Designing a minibinder against a Lactiplantibacillus OB domain-containing protein

A phenylalanine on a helix, beside the open edge of a β-strand, marks this site on the transport-associated OB type 2 domain-containing protein from Lactiplantibacillus. The binder is a minibinder of 69 residues. Nothing here is measured in a laboratory: every structure is computed, and each effect is judged by a model's assessment of the interface.

Target sequence: MTAKKALRIADNIVLLHAGQVVQSDTAANLYQHPRNQFAARFMGPLNQIDDHTAVRPEHVHLVEQGADGPCYPGQILTSTFMGDHYDTLVQMADYQWHLKTALPYAPATITMTVDSSAILTY

Starting binder: MKTTRYAIIAVDDDGKYTIIVVIKDGNNLKLQSIYESDDDVDDDDDNLLLLYRKLGAKALKLVLDIILQ

The predicted pose of the binder on its target:
Amino acid sequence: MTAKKALRIADNIVLLHAGQVVQSDTAANLYQHPRNQFAARFMGPLNQIDDHTAVRPEHVHLVEQGADGPCYPGQILTSTFMGDHYDTLVQMADYQWHLKTALPYAPATITMTVDSSAILTY
Amino acid sequence: MKTTRYAIIAVDDDGKYTIIVVIKDGNNLKLQSIYESDDDVDDDDDNLLLLYRKLGAKALKLVLDIILQ
Repeated sequence: MTAKKALRIADNIVLLHAGQVVQSDTAANLYQHPRNQFAARFMGPLNQIDDHTAVRPEHVHLVEQGADGPCYPGQILTSTFMGDHYDTLVQMADYQWHLKTALPYAPATITMTVDSSAILTY
Repeated sequence: MKTTRYAIIAVDDDGKYTIIVVIKDGNNLKLQSIYESDDDVDDDDDNLLLLYRKLGAKALKLVLDIILQ
């Protein structure tokens, strides 16, 4: 994709939406510390937790046994091979989440956790 | 060498985008490339007119204030 190529080579990004500057930052900071949901979604896939928080797919994990902290129940719908990982799609009450998993999963009821330090707030 | 590459990304209300790559060398800006979700560009060598045409006056001022501060 041409847009991804430009983002990879730039030292700094100036992101505008509807004529207004949303954020001006390095690509890494824009990805890790977006100022709003628009910036977050522009930089990559995003799993919404609520109106003001979200988490990237790489920071969501399936729980096999009792986990510390908040748990998120869901239903695995599909696992799609992406070359170096599986995109595992999970149906939740209000949202669908995408996980980057090392293995494929059949449809099942599961529980997820998120890396609390990786929760994006805006 | 103190050159900085900026990607100016303008997204409209419809989600269509234009990406403009400029190189800042001191107070000089050089247009390097333009990418659009619908179209390719490269027909005009007047870098400032092209930036103005793609961004409009308001957005161009905002961008220049950020890049050349």

That phenylalanine is the target's Phe42. In the starting model, the binder's first strand pairs with the target's backbone from Asp11 to Ala18, while its second helix rests on the target's Val14, Leu16, Val21 and Ser24. Every substitution below is in the binder and is made on the best design so far.

1. What happens with Thr4 to Phe and Ala7 to Leu in the first strand, plus Ala59 to Gly and Leu62 to Trp in the second helix? Predicted binding is much weaker. Leu7 keeps its backbone hydrogen bonds and reaches the target's Ala6, Leu7, Ala10 and Ile13, while the other substituted positions keep their partners. Crowding at position 7 or a helix loosened by glycine could contribute, but neither is tested alone.

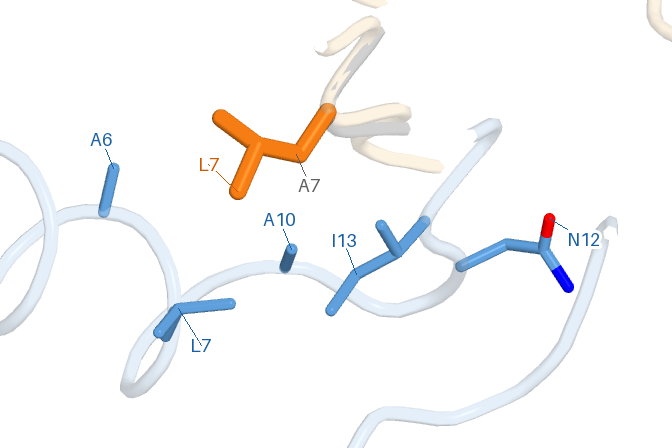
Ala7 to Leu beside the target's Ala6, Leu7, Ala10 and Ile13, with the old side chain gray, the new one orange and target residues blue. Only one of the repeated predictions is pictured each time, with dashes for its possible hydrogen bonds; some don't hold up in repeat predictions, and the text doesn't count them.

2. What does Ala10 to Asp do in the first strand? Predicted affinity hardly moves. Both side chains only graze the target's Leu16, so the new charge probably stays clear of the packed interface. The starting design stays.

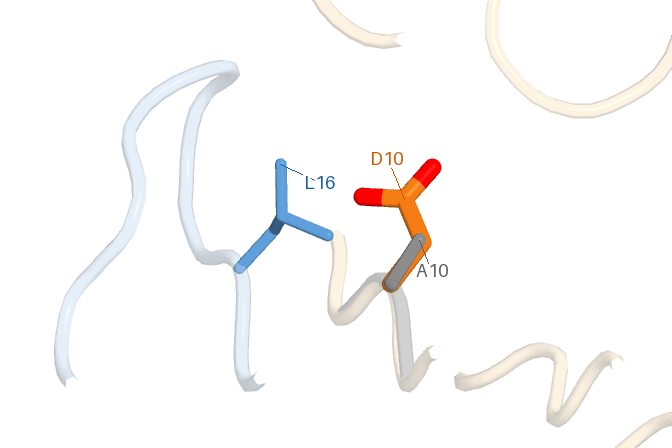
Ala10 to Asp near the target's Leu16.

3. How does Val21 to Ile fare in the second strand? Predicted binding is about the same. Valine brushes the target's Ala6, whereas the longer isoleucine rests against the target's Ile9. The added hydrophobic contact brings no evident benefit, and the substitution is set aside.

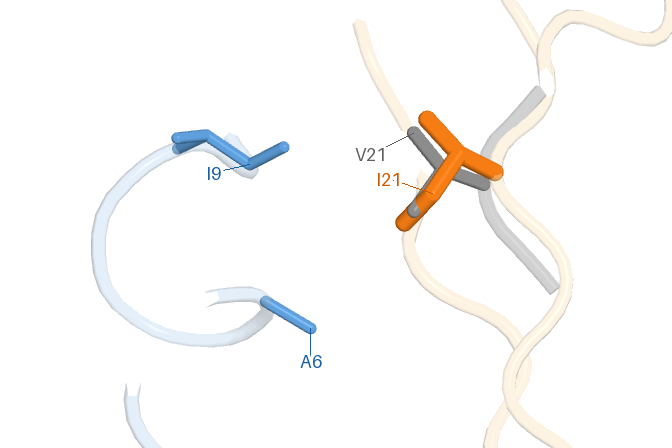
Val21 to Ile with the target's Ala6 and Ile9.

4. What follows from Thr4 to Ser and Arg5 to Met in the first strand, with Val63 to Met and Ile67 to Asn in the second helix? The set is predicted to impair binding. Ser4 loosens against the target's Asp11, and Met5 cannot make arginine's side-chain hydrogen bond to the backbone of the target's Ile9. The helix also loses its packing on the target's Val14, Leu16 and Val21, a plausible cost because it covered those nonpolar side chains.

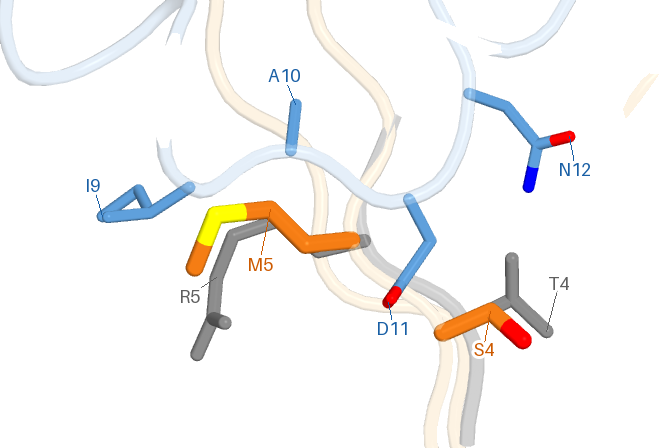
Arg5 to Met and Thr4 to Ser beside the target's Ile9, Ala10, Asp11 and Asn12.

5. Where do Tyr6 to Ala, Ala7 to Asp and Ile9 to Val in the first strand, with Tyr17 to Ile in the second, take us? Predicted affinity decreases. Ala6 scarcely reaches the target's Asn12, Val9 trades the target's Ile13 for Leu7, and Ile17 only skims Phe42. Asp7 puts a carboxylate against the target's nonpolar Leu7 and Ala10, which may be costly, though the blame cannot be divided.

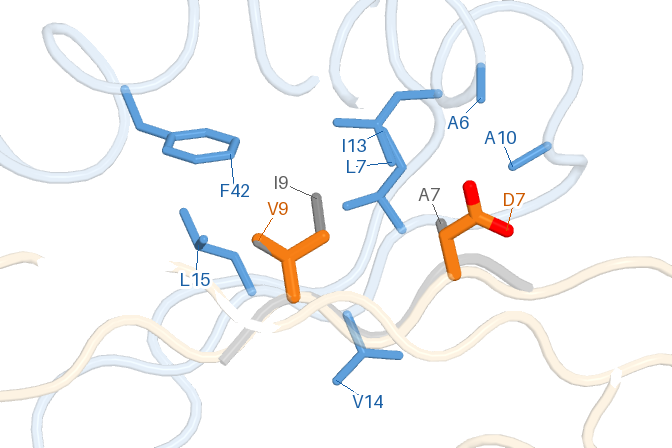
Ile9 to Val and Ala7 to Asp among the target's Leu7, Ala10, Ile13, Leu15 and Phe42.

6. What about Ile9 to Lys and Val11 to Ser in the first strand, with Ile19 to Lys and Val21 to Ala in the second? Predicted binding is far weaker, and the model can no longer place the binder reliably. Before, Ile9 and Val11 together covered the target's Ile13, Leu15, Phe38 and Phe42, and Ile19 met its Ala3. Charged and polar groups presumably suit this oily surface poorly.

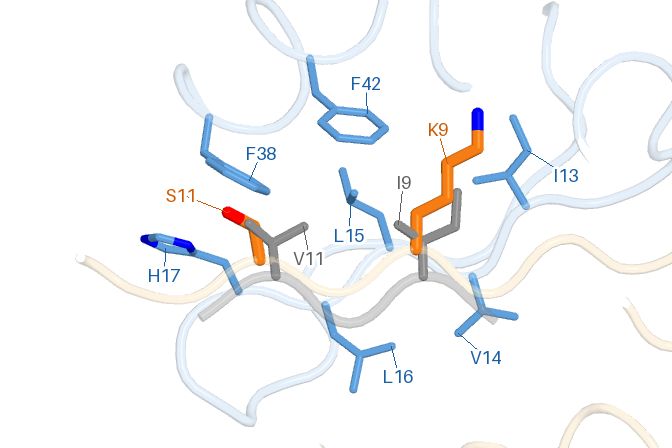
Ile9 to Lys and Val11 to Ser, shown with the target's Ile13, Leu15, Phe38 and Phe42.

7. What comes of Tyr6 to Phe, Val21 to Ile and Gln32 to Ser, one in each of the first three strands, plus Asp40 to Glu in a loop? Together they are predicted to improve binding, and all four are carried forward. Phe6 sheds a hydroxyl but keeps its ring on the target's Asn12, and Ile21 meets the target's Ile9, as it did without benefit in step 3. Positions 32 and 40 have no lasting target contact before or after, so the contacts leave the gain unexplained.

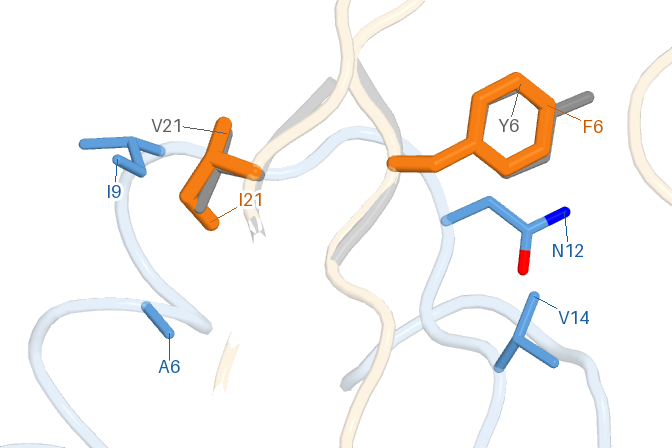
Tyr6 to Phe and Val21 to Ile with the target's Ala6, Ile9, Asn12 and Val14.

8. What does Ala10 to Asp do on this new background? Predicted affinity is essentially unchanged. The side chain still just brushes the target's Leu16, and although neighboring Val11 loses its backbone hydrogen bond to the target's Ala18, no cost shows. Alanine stays.

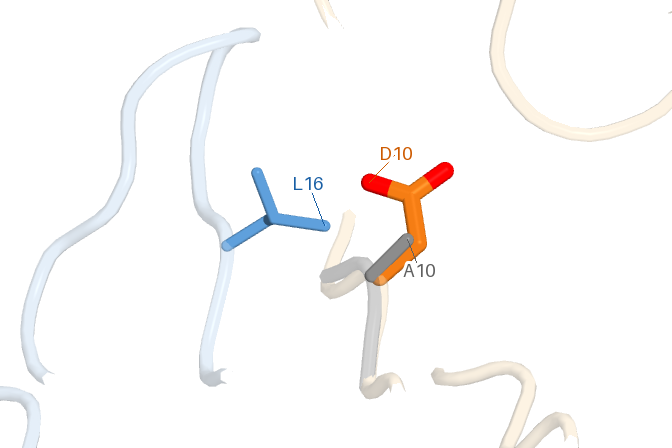
Ala10 to Asp beside the target's Leu16.

9. How does the second strand take Tyr17 to Glu? Predicted binding is stronger, and this becomes the best design so far. Tyrosine had come to lie against the target's Phe42, while glutamate only grazes Phe42 and Ala3. The gain belongs to this substitution, yet no new bond explains it. Perhaps a flexible, water-loving side chain suits the rim of the site better than a hydrophobic one.

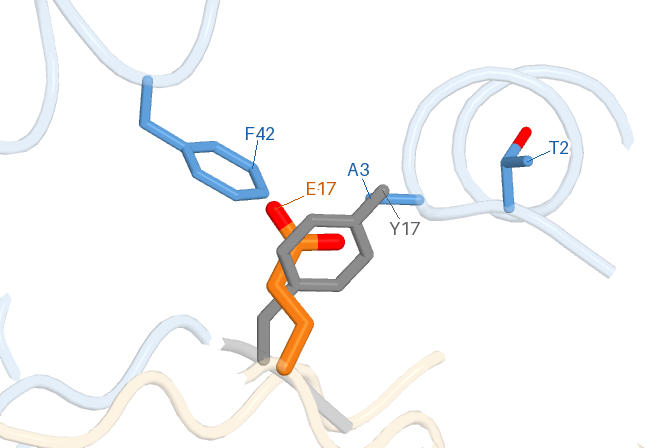
Tyr17 to Glu near the target's Thr2, Ala3 and Phe42.

10. What is the effect of Lys58 to Thr in the second helix? Predicted binding holds level. Neither residue keeps in touch with the target, so this positive charge seems to matter little to the interface. Lysine is retained.

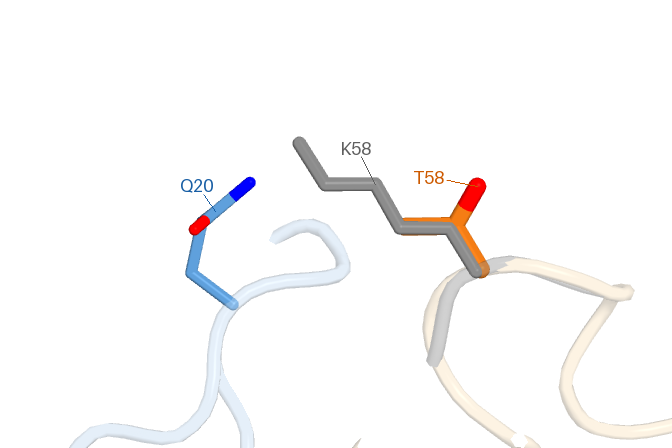
Lys58 to Thr with the target's Gln20.

11. And Thr3 to Ser, at the start of the first strand? There is no appreciable change in predicted affinity. With or without its methyl group, the residue hardly meets the target's Asp11. The binder's Asp38 loses a backbone hydrogen bond to the target's Met1 without evident penalty, and threonine stays.

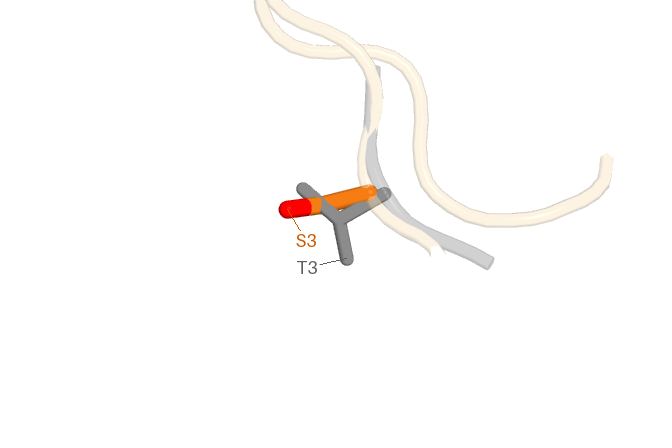
Thr3 to Ser, with no target residue close enough to be drawn.

12. What results from Phe6 to Val and Glu17 to Phe in the strands, Asp38 to Val in a loop and Ala59 to Ser in the second helix? Predicted binding is weaker. Val6 only skims the target's Asn12, Val38 lets go of its Met1, and Ser59 remains at the fringe of Leu16 and Gly19. Phe17 puts a ring against the target's Ala3, possibly undoing the benefit of step 9, though the other substitutions cloud that reading.

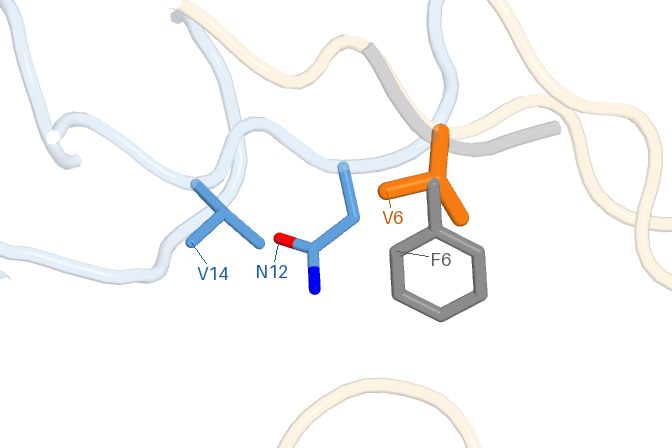
Phe6 to Val beside the target's Asn12 and Val14.

13. How do Arg5 to Met and Ala7 to Asn in the first strand combine with Asp38 to Leu in the loop and Ala59 to Ile in the helix? Predicted affinity decreases sharply. Met5 preserves arginine's contacts, and Leu38 loses the target's Met1. Asn7 adds a hydrogen bond to the backbone of the target's Ala6, while Ile59 presses on its Leu16 and Gly19. Both replace alanines close to the target, so the new contacts may reflect crowding.

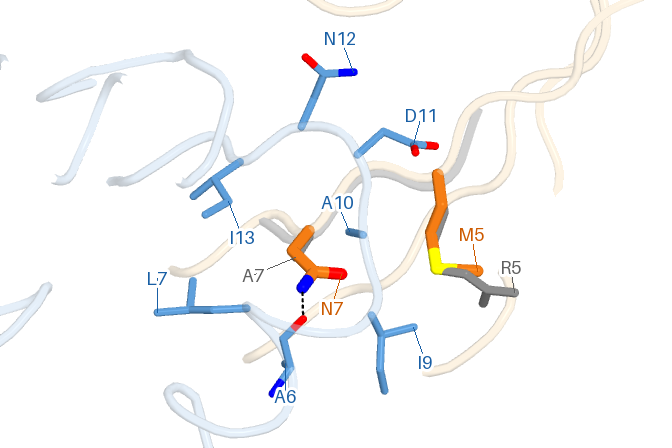
Ala7 to Asn and Arg5 to Met with the target's Ala6, Ile9, Ala10, Asp11 and Asn12.

14. What do we get from Arg5 to His, Phe6 to Leu and Ile9 to Trp in the first strand, with Ile66 to Trp in the helix? They are predicted to impair binding severely. His5 loses the target's Ala10, while Leu6 stays on Asn12. Trp9 keeps the target's Phe42 but leaves Leu15 for Ala3, Ala6, Leu7 and Ile13, and Trp66 gives up Val14, Val21 and Ser24. The rings may be too large for the spaces isoleucine filled.

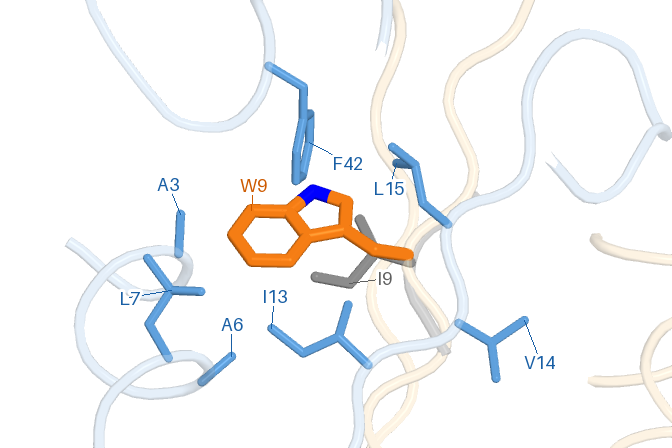
Ile9 to Trp among the target's Ala3, Ala6, Leu7, Ile13, Leu15 and Phe42.

15. Where do Arg5 to Ile, Ala10 to Gln and Ile21 to Met in the strands, with Ile66 to Phe in the helix, lead? Predicted affinity decreases. Ile5 loses the target's Ile9, which Met21 now touches, and Gln10 settles against the target's Leu16. Phe66 retains only the target's Ser24, giving up Val14 and Val21, which again suggests that a ring fits here less well than isoleucine.

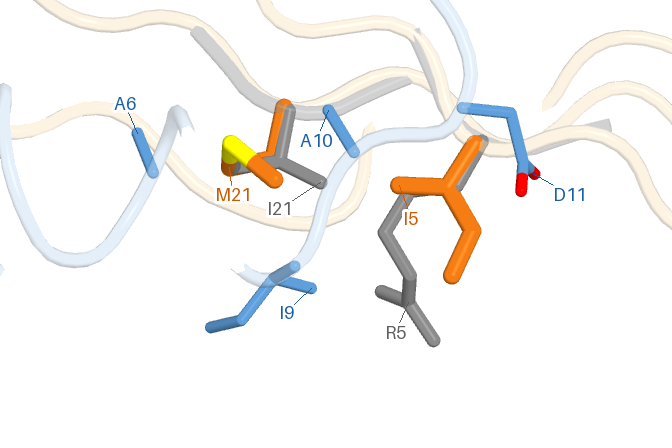
Arg5 to Ile and Ile21 to Met beside the target's Ala6, Ile9, Ala10 and Asp11.

16. What does the loop substitution Asp39 to Glu do? Predicted binding stays much as it was. The charge is conserved, and neither side chain has a lasting partner on the target. Neighboring Asp38 again loses its bond to the target's Met1 at no apparent cost, and Asp39 is kept.

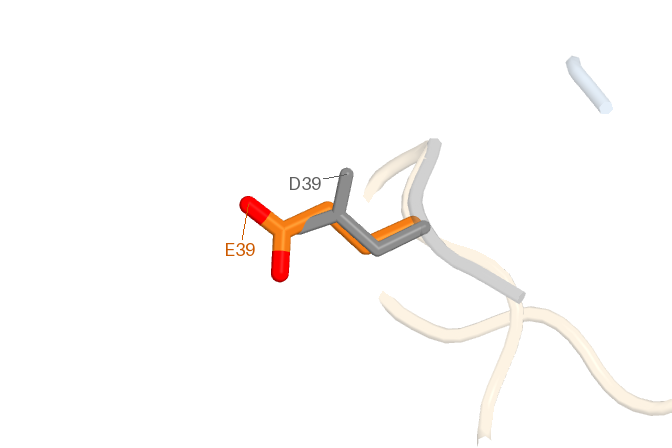
Asp39 to Glu, with no target residue near enough to be shown.

17. How do Ile8 to Leu, Val11 to Met, Ile19 to Met and Tyr35 to Asn, all in strands, turn out? The group is predicted to impair binding. Met11 still meets the target's Phe38 and Phe42 but loses His17 and the backbone bond to Ala18. Met19 shifts from the target's Met1 and Ala3 toward Ala6, and Asn35 leaves Met1. Leu8 gains packing on the target's Val14 and Glu17 a hydrogen bond to Thr2, apparently too little to compensate.

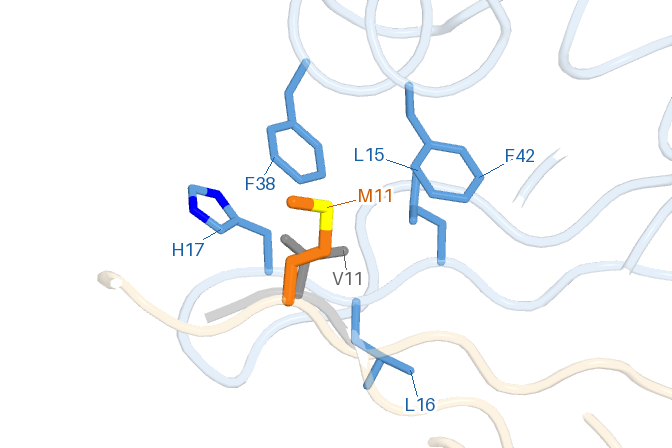
Val11 to Met with the target's Leu16, His17, Phe38 and Phe42.

18. What happens with Arg5 to Phe, Ile9 to Gly and Val11 to Ala in the first strand, and Tyr35 to Gly in the third? Predicted binding is much weaker. Phe5 leaves the target's Ile9 and Ala10, Gly9 has no side chain for Leu15 or Phe42, Ala11 packs only against Phe38, and Gly35 loses Met1. The strand pairing survives, and Glu17 gains a salt bridge to the target's Lys4, suggesting that polar bonds cannot replace the lost packing.

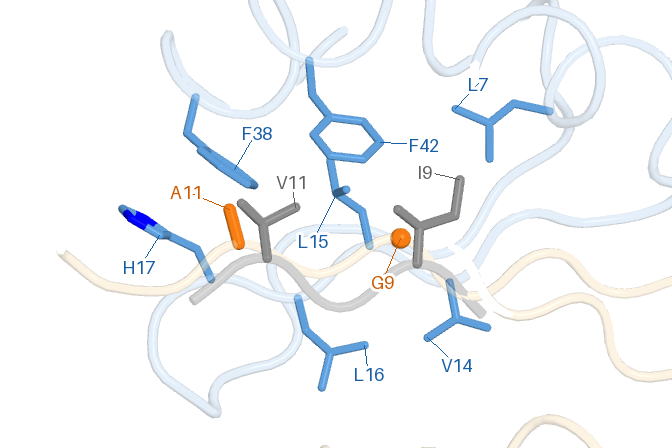
Ile9 to Gly and Val11 to Ala facing the target's Leu15, His17, Phe38 and Phe42.

The best design overall comes from step 9 and carries Tyr6 to Phe, Tyr17 to Glu, Val21 to Ile, Gln32 to Ser and Asp40 to Glu. Its interface is modelled with confidence, and its predicted binding is stronger than that of the starting design.

Final binder: MKTTRFAIIAVDDDGKETIIIVIKDGNNLKLSSIYESDDEVDDDDDNLLLLYRKLGAKALKLVLDIILQ

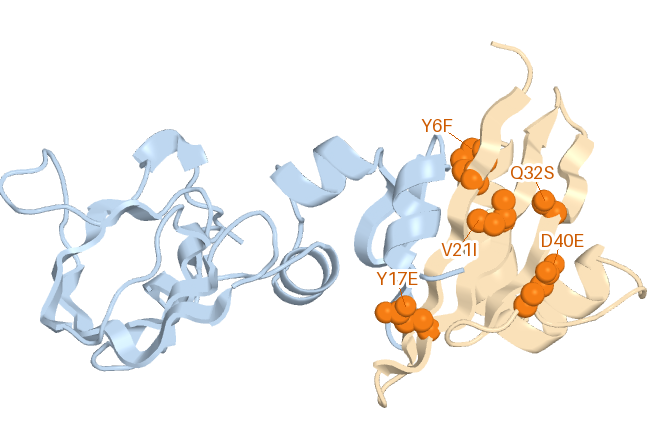
The whole final complex, with the target pale blue, the binder pale orange and the side chains that differ from the start as orange spheres.

So what does this target want? The predictions favor a strand that pairs with its backbone through binder positions 5, 7, 9 and 11. On that strand they favor arginine at 5, a ring at 6 over the target's Asn12, a small alanine at 7, and the branched hydrophobics Ile9 and Val11 against the target's Leu15, Phe38 and Phe42. The binder's Leu62, Val63 and Ile66 cover the target's Val14, Leu16 and Val21, while its Ile19 and Tyr35 meet the target's N-terminal end. These preferences are inferred from grouped substitutions. The one isolated gain favors glutamate over tyrosine at 17, and positions 3, 10, 39 and 58 tolerate the single changes tried.

The predictions argue against enlarging position 7, putting charge, glycine or tryptophan at 9, shrinking or lengthening Val11, and placing a ring at 66. They favor side chains that fit the hydrophobic surface over side chains that merely touch more of it.